# Pairing a minibinder with a strand of the LeuA regulatory domain

An exposed β-strand poses an awkward chemical problem: its backbone offers hydrogen bonds, but a partner must displace water to make them and accommodate the side chains alongside. Here the strand belongs to a LeuA (2-isopropylmalate synthase) allosteric dimerisation domain-containing protein from the Terrabacteria group. All structures and binding outcomes below come from computation, with no experiment behind them.

Target sequence: MGAARLRVNRLKVEREGGRVRVDVELSHNGQTTLGHGESAEGQQPTVLAAAAATVAALNEFLPAPWRLRCDAAVTQSVAQRDTVIVELQLRSEEVEERLVGSAVADRIPEEAAVRAVLNAAERRTTPLL

Starting 80-residue binder: QEEAFVEVLARLLALAREVEFKDGTWWIRLRRSDLRDERIRRRLRTAARNGFIDFSETEDTIVVRIRVDDEIWRLLLEAR

Structure prediction before any mutation:
């Protein structure tokens, strides 16, 4: 029973033709999953696309009937630092729970969106992996 | 008149057409026409010559490759 921590294996953000595409690859126990997100260019759409990509990748690790949905992702500037805040819903047949997470954008906002999703989901999803 | 390296990185990220993290490395790709400031280009060449980054140009594209060091990225956020 080794460390069962989810890791971000790869993050790619492409901007072309007024659109943003985000790919997130997560790994856990030697297995990898890939999630995609896409949006029009803009601060809010891009972090939402990154959060959605992360949720998609995470969902591939969750056993039925568990599923995550990304309901919101926003960037807020506080004290001259950008913070991404996400709201997720974790669902099963019997449970529906709102999860909130955040991460400071140390590098790019899309990476912070990825980390915010993992922050929001970690405590509730780790036992399911 | 040399730009602080952290401000050069912020400029690159603002102009990037593609940013990719994999294997502990960030890849930043932008169109050559989007980076017209010769002071920034000179700073990139100096950093590459000194072994801190890989910097390459084709006719249309600039690619910067940086092994991620959390301290460099932290300084980037502080200089904003």
């Amino acid at each position: 029973m080794g460390a069962a921590r989810l890791r971000v294996n790869r993050l790619k953000v492409e901007r072309e033709g007024g659109r943003v595409r985000v790919d997130v690859e997560l790994s856990h126990n030697g297995q990898t999953t890939l999630g995609h997100g896409e949006s029009a260019e803009g601060q809010q759409p891009t972090v939402l696309a990154a959060a959605a990509a992360t949720v998609a990748a995470l969902n591939e690790f969750l056993p039925a009937p568990w599923r995550l949905r990304c309901d919101a992702a926003v960037t807020q500037s506080v004290a001259q630092r950008d913070t991404v805040i996400v709201e997720l819903q974790l669902r099963s047949e019997e449970v529906e729970e709102r999860l909130v997470g955040s991460a400071v954008a140390d590098r790019i906002p899309e990476e912070a969106a990825v980390r915010a999703v993992l922050n929001a989901a970690e405590r509730r999803t780790t036992p399911l992996l | 008149q040399e730009e602080a390296f952290v401000e050069v990185l912020a400029r690159l990220l603002a102009l990037a057409r593609e940013v990719e993290f994999k294997d502990g490395t960030w890849w930043i790709r932008l169109r050559r026409s989007d980076l017209r400031d010769e002071r920034i280009r000179r700073r990139l060449r100096t950093a590459a010559r000194n072994g801190f980054i890989d910097f390459s140009e084709t006719e249309d594209t600039i690619v910067v490759r940086i092994r991620v060091d959390d301290e460099i990225w932290r300084l980037l956020l502080e200089a904003r």

Binder Arg17, Val19 and Phe21 pair through their backbones with target Arg15, Val13 and Leu11. Nearby, binder Leu13, Trp26, Asp70 and Trp73 meet a target loop carrying Arg107 and Ile108. Each candidate mutates the reference, meaning the best binder so far, and is compared with it. Residues belong to the binder unless marked as the target's.

## The C-terminus and the paired strand

Arg80 to Lys leaves predicted binding essentially unchanged. Neither terminal residue makes steady contact with the target. Asp70 loses its salt bridge to target Arg107 at no evident cost, and the starting design remains the reference.

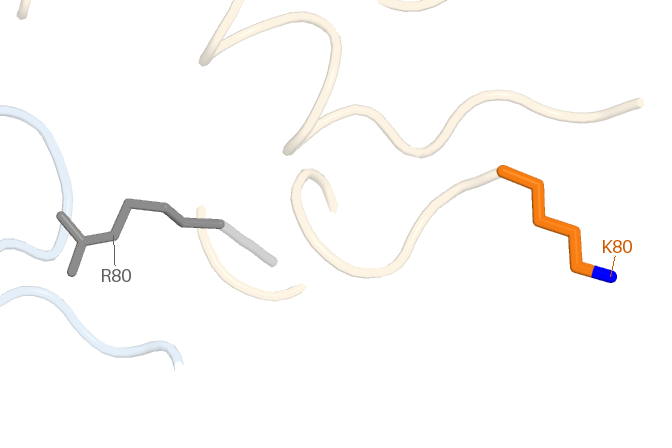
Arg80 to Lys, with the old binder laid onto the new pose; close-ups show old side chains in gray, new ones in orange and target residues in blue, though none is near enough here. Here and below, any dashes link polar atoms that lie close in one sampled model; some don't hold up in repeat predictions, and the text doesn't count them.

With Glu20 to Asp and Asp23 to Glu, predicted binding is weaker. Asp20 still forms a salt bridge with target Arg10 and rests against target Lys12, while residue 23 still only grazes target Asn9. Among other shifts, Val19 leaves target Ile108 and the Asp70 bridge opens. The shorter acid may strain the pairing, but neither mutation is isolated.

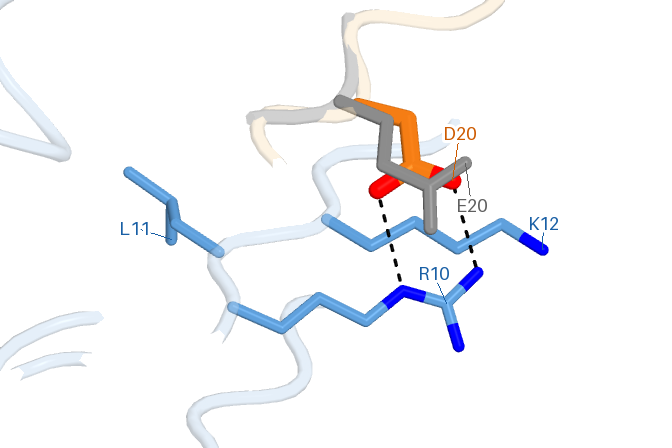
Glu20 to Asp, beside target Arg10, Leu11 and Lys12.

Combining Arg17 to Glu with Trp73 to His is predicted to be very damaging. Residue 17 keeps its backbone bond to target Arg15, and His73 hydrogen-bonds to target Arg107 where the indole previously packed. Either the charge reversal or the smaller ring could be responsible.

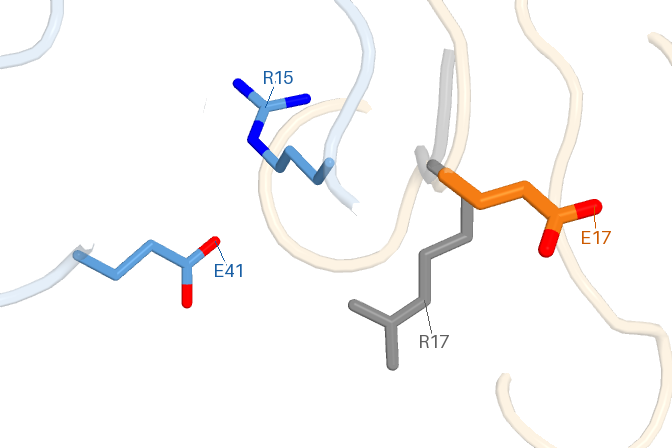
Arg17 to Glu, with target Arg15 and Glu41.

Glu20 to Arg makes predicted binding much weaker, and the binder can no longer be placed reliably. The likely cause is electrostatic: an acid paired with target Arg10 and lying against target Lys12 becomes another positive charge.

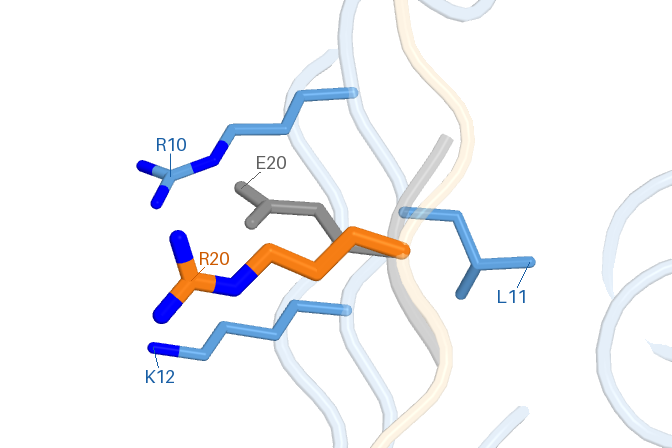
Glu20 to Arg, laid onto the earlier pose near target Arg10, Leu11 and Lys12.

For Glu18 to Lys with Glu20 to Thr, predicted binding is also far weaker. No dependable complex emerges, so there are no new contacts to read. Lysine might suit target Glu14, but it would also neighbour target Lys12, and threonine cannot supply the salt bridge to target Arg10.

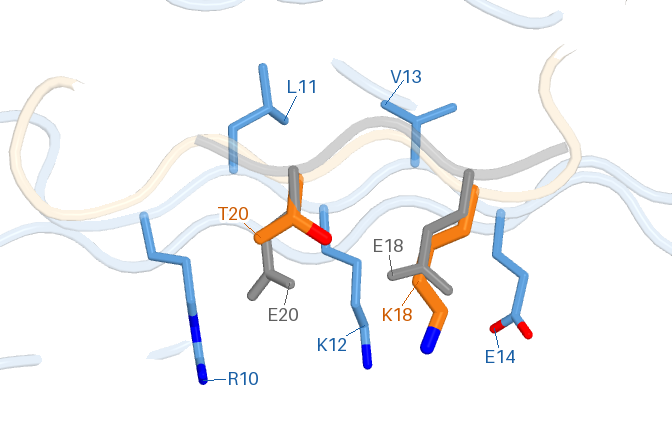
Glu18 to Lys and Glu20 to Thr, along target Arg10 through Glu14.

Glu18 to Tyr is predicted to be damaging. The ring lies against target Lys12 and Glu14, as the glutamate does, and removes a close approach between acids. However, Val19 loses target Ile108, and Lys22 sits near the like charge of target Arg10, suggesting that the bulky ring shifts the strand.

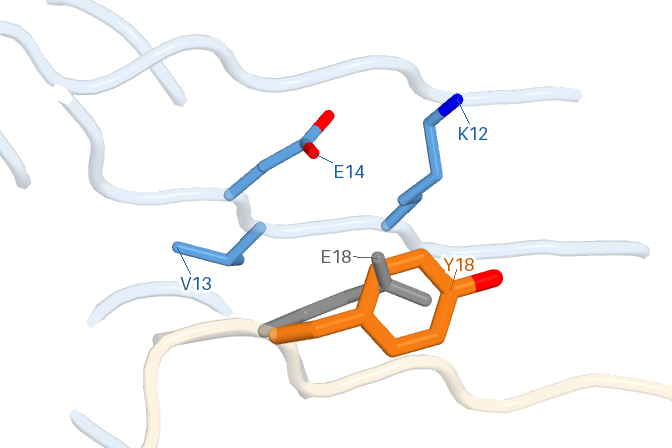
Glu18 to Tyr, opposite target Lys12, Val13 and Glu14.

A candidate carrying Glu20 to Lys and Arg80 to Met has much weaker predicted binding, and its position on the target is uncertain. Arg80 has no steady contact in the reference, so the resemblance to the Arg20 result points toward the charge reversal facing target Arg10.

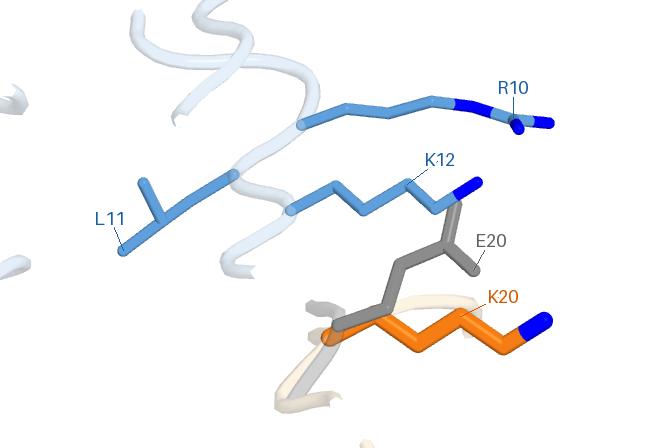
Glu20 to Lys, with target Arg10, Leu11 and Lys12.

Arg17 to His is predicted to be tolerated, without displacing the reference. The backbone bond to target Arg15 survives, so arginine itself seems dispensable. Val19 loses target Ile108 here too, which cautions against blaming that loss for earlier results.

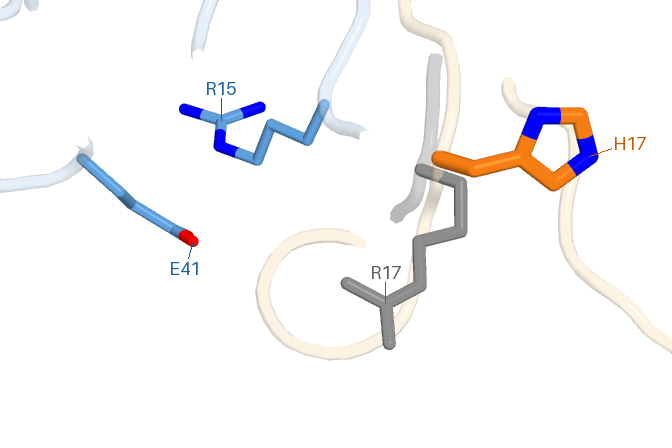
Arg17 to His, near target Arg15 and Glu41.

Changing Ala16 to Val weakens predicted binding. Both versions of this loop residue only brush target Arg15, while Glu18 gains a salt bridge to target Lys12 and Trp73 reaches target Ile108. These contacts do not explain the decline.

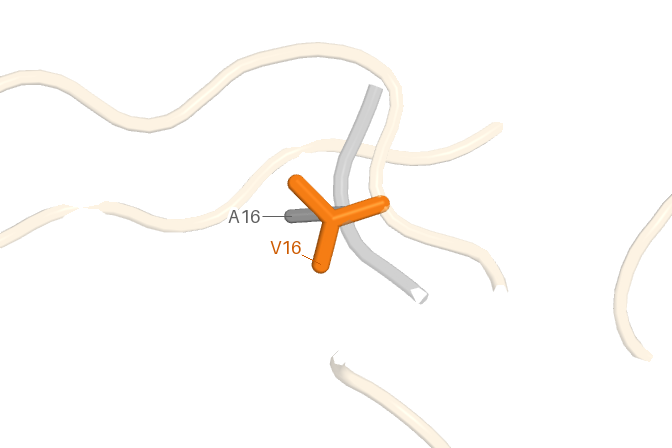
Ala16 to Val, with no target residue close enough to draw.

## The third helix and a non-contacting loop

Together, Glu59 to Pro and Leu77 to Ala make predicted binding much stronger. Loop residue 59 has no steady target contact in either form. In the third helix, Leu77 skims target Asp106 and Arg107, whereas Ala77 skims target Gln80, Ala105 and Asp106. Arg80 now hydrogen-bonds to the backbone of target Arg107, although Val19 leaves target Ile108.

Alanine may let the helix end settle closer, and proline may stiffen its loop, but their contributions cannot be separated. Both are carried forward in the new reference.

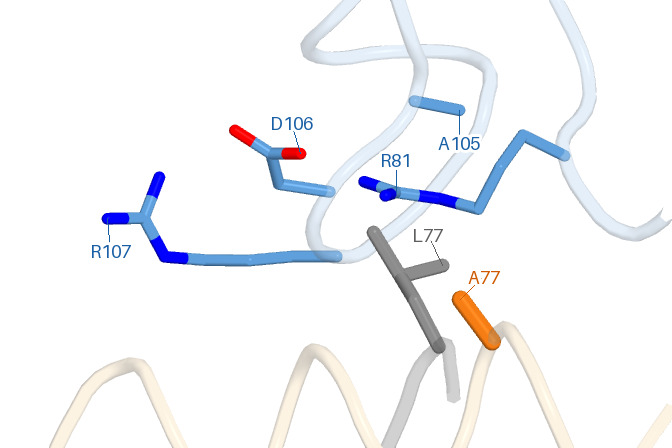
Leu77 to Ala, with target Arg81, Ala105, Asp106 and Arg107.

## Side chains along the paired strand

Arg17 to Glu with Phe21 to Ile is predicted to be severely damaging. Both positions retain their backbone bonds, to target Arg15 and Leu11 respectively. Glu20 gains packing against target Arg10, while Trp26 loses target Glu111. Intact strand pairing is apparently not enough.

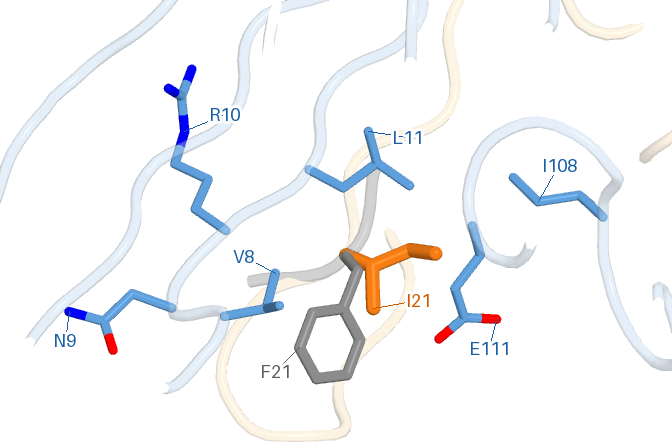
Phe21 to Ile, amid target Val8 through Leu11, Ile108 and Glu111.

After Glu18 to Val, predicted binding is about the same, and the reference stands. Valine, a good strand former, contacts target Lys12 and Glu14 without the old repulsion from the latter. That repulsion therefore seems a minor burden.

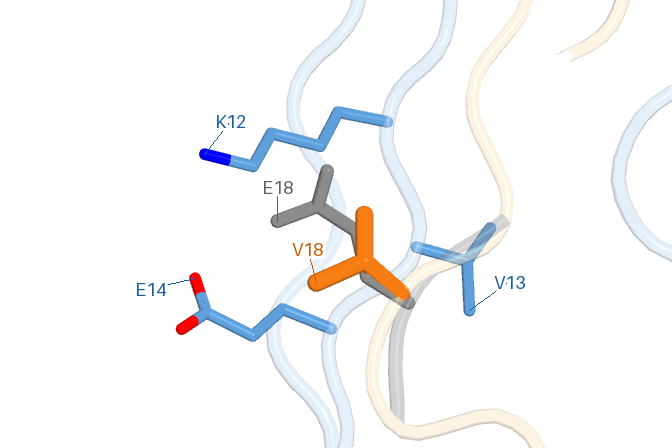
Glu18 to Val, facing target Lys12, Val13 and Glu14.

Leu13 to Lys plus Phe21 to Tyr gives weaker predicted binding. Where Leu13 only grazes target Ile108, Lys13 in the first helix packs against it and bonds to the backbone of target Arg107. Tyr21 stays paired and adds contact with target Asn9. Arg80, however, loses its own bond to that backbone, so the lysine may be competing for the same site.

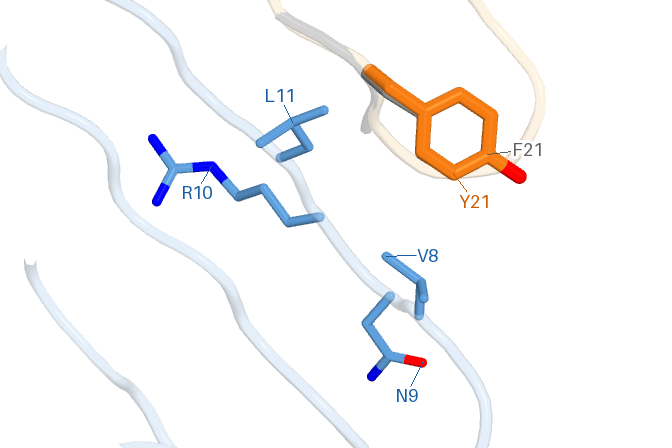
Phe21 to Tyr, alongside target Val8, Asn9, Arg10 and Leu11.

On its own, Phe21 to Ile is predicted to be damaging. The bond to target Leu11 persists, but Trp26 again loses target Glu111, suggesting that the phenyl ring helps position the indole. The decline is smaller than with Glu17 also present, which implies that the acid carries its own cost.

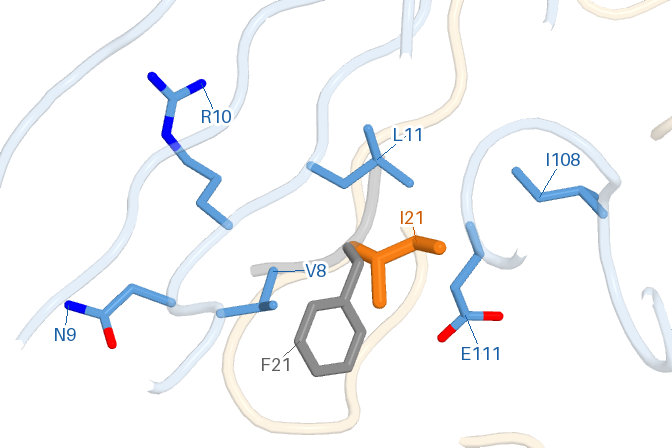
Phe21 to Ile, with target Val8 through Leu11, Ile108 and Glu111.

## Around the strand and the target loop

Ile53 to Leu is predicted to be advantageous, and it joins Pro59 and Ala77 in the reference. Neither side chain holds a steady contact with the target, so direct interactions offer no explanation. A change in the binder's internal packing is one possibility.

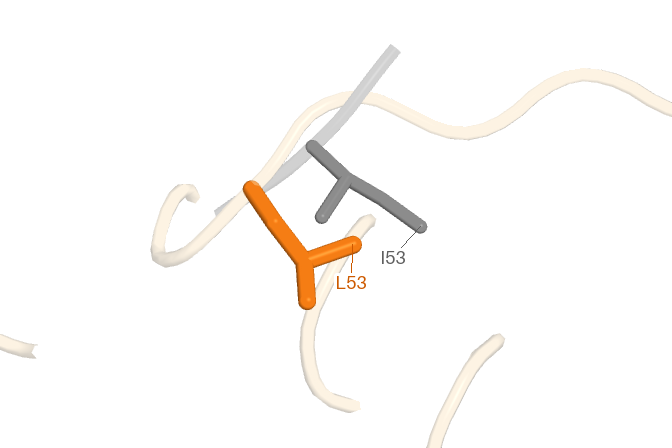
Ile53 to Leu, with no target residue within drawing range.

When Arg17 to Glu accompanies Glu18 to Gly, predicted binding is far weaker. Glu17 stays paired with target Arg15. In this reference Glu18 lies against target Lys12 and Glu14 and forms a salt bridge with the lysine, whereas glycine scarcely reaches target Val13 and Glu14. New bridges from Arg29 to target Glu14 and Asp70 to target Arg107 do not compensate. A more flexible strand may compound the cost of Glu17.

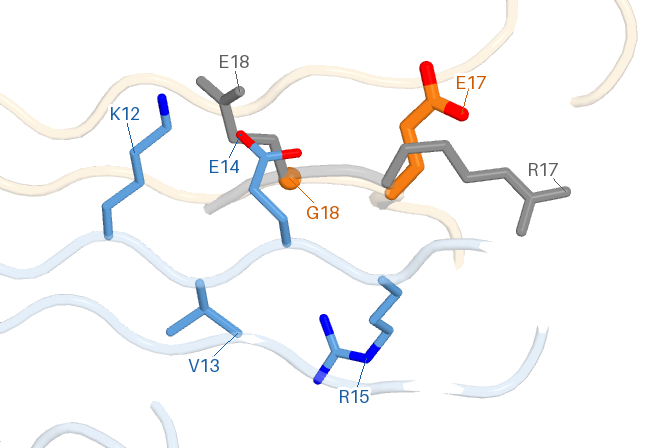
Arg17 to Glu and Glu18 to Gly, across from target Lys12 through Arg15.

Trp26 to Leu with Val68 to Glu sharply weakens predicted binding. From the second strand, the indole spans target Leu11, Arg107, Ile108 and Glu111; leucine holds none of them. Glu68 forms a salt bridge with target Arg107 in place of Val68's backbone hydrogen bond, and Phe21 takes up some of the vacated surface. Losing the large ring is a plausible cause, though it is not tested alone.

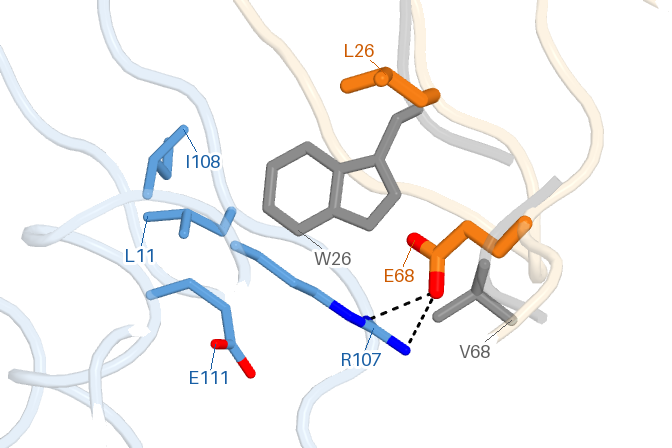
Trp26 to Leu and Val68 to Glu, with target Leu11, Arg107, Ile108 and Glu111.

Val19 to Leu is predicted to be highly damaging. Leucine keeps the backbone bond to target Val13 and reaches target Ile108, but Leu13 loses that same partner. Val68 also lets go of target Arg107, and Ala77 of target Asp106. The longer side chain may wedge the binder away from the loop.

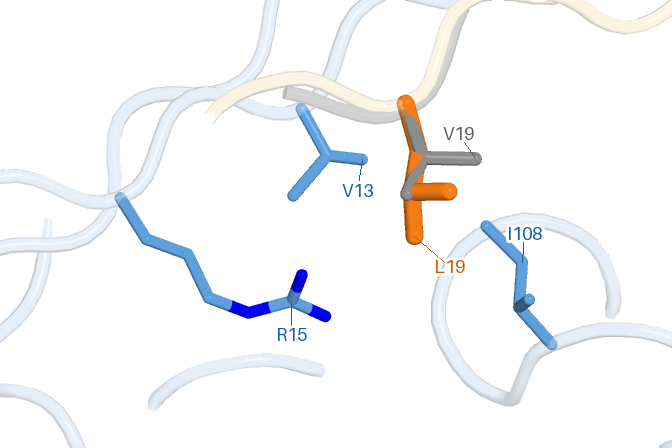
Val19 to Leu, near target Val13, Arg15 and Ile108.

With Arg80 to Val, predicted binding is much weaker. Valine makes no steady contact, so the bond to the backbone of target Arg107 disappears. So do the contacts of Trp26, Val68 and Ala77 with target Leu11, Arg107 and Asp106, respectively. The terminus, which accepts lysine while unengaged in the starting design, now appears to help anchor the binder.

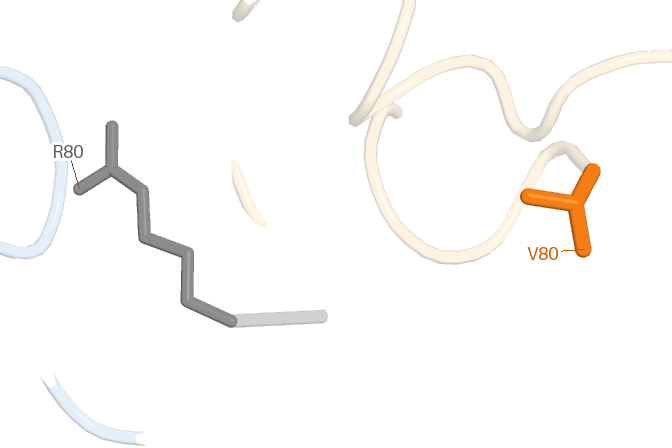
Arg80 to Val, with the old binder laid onto the new pose and no target residue near enough to draw.

## The whole interface

The best design carries Ile53 to Leu, Glu59 to Pro and Leu77 to Ala. Its predicted binding is much stronger than the starting design's, and its interface is modelled with confidence.

Final sequence: QEEAFVEVLARLLALAREVEFKDGTWWIRLRRSDLRDERIRRRLRTAARNGFLDFSETPDTIVVRIRVDDEIWRLLAEAR

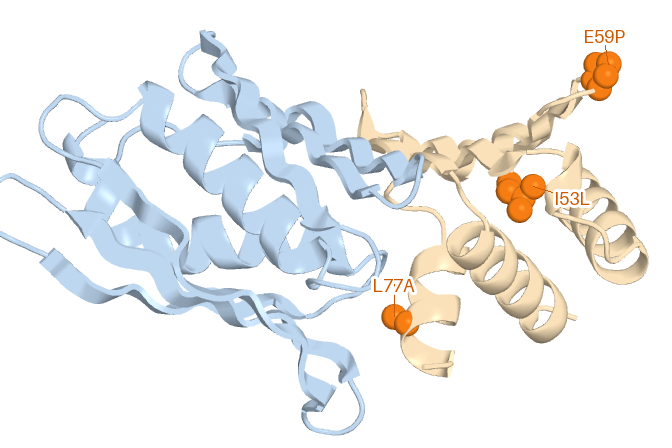
The final complex, with the target pale blue, the binder pale orange and side chains that differ from the start as orange spheres.

The predictions favor a binder strand that pairs with the target through positions 17, 19 and 21. Position 17 accepts arginine or histidine, 19 prefers compact valine to leucine, and 21 does best with phenylalanine. Between them, position 20 favors glutamate facing target Arg10 and Lys12, while 18 accepts glutamate or valine.

At the target loop, they favor a broad aromatic surface from Trp26 and an arginine at 80 that reaches the backbone of target Arg107. Leu13 and Trp73 add packing, although, like Trp26, they are only changed in combination. Small Ala77 with Pro59 is favored as a pair, as is Leu53 outside the contact surface.

The predictions argue against a positive charge at 20, an acid at 17, extra bulk at 16 or 19, and tyrosine or probably glycine at 18. They also warn against adding a local contact at the expense of the binder's wider hold on the target loop.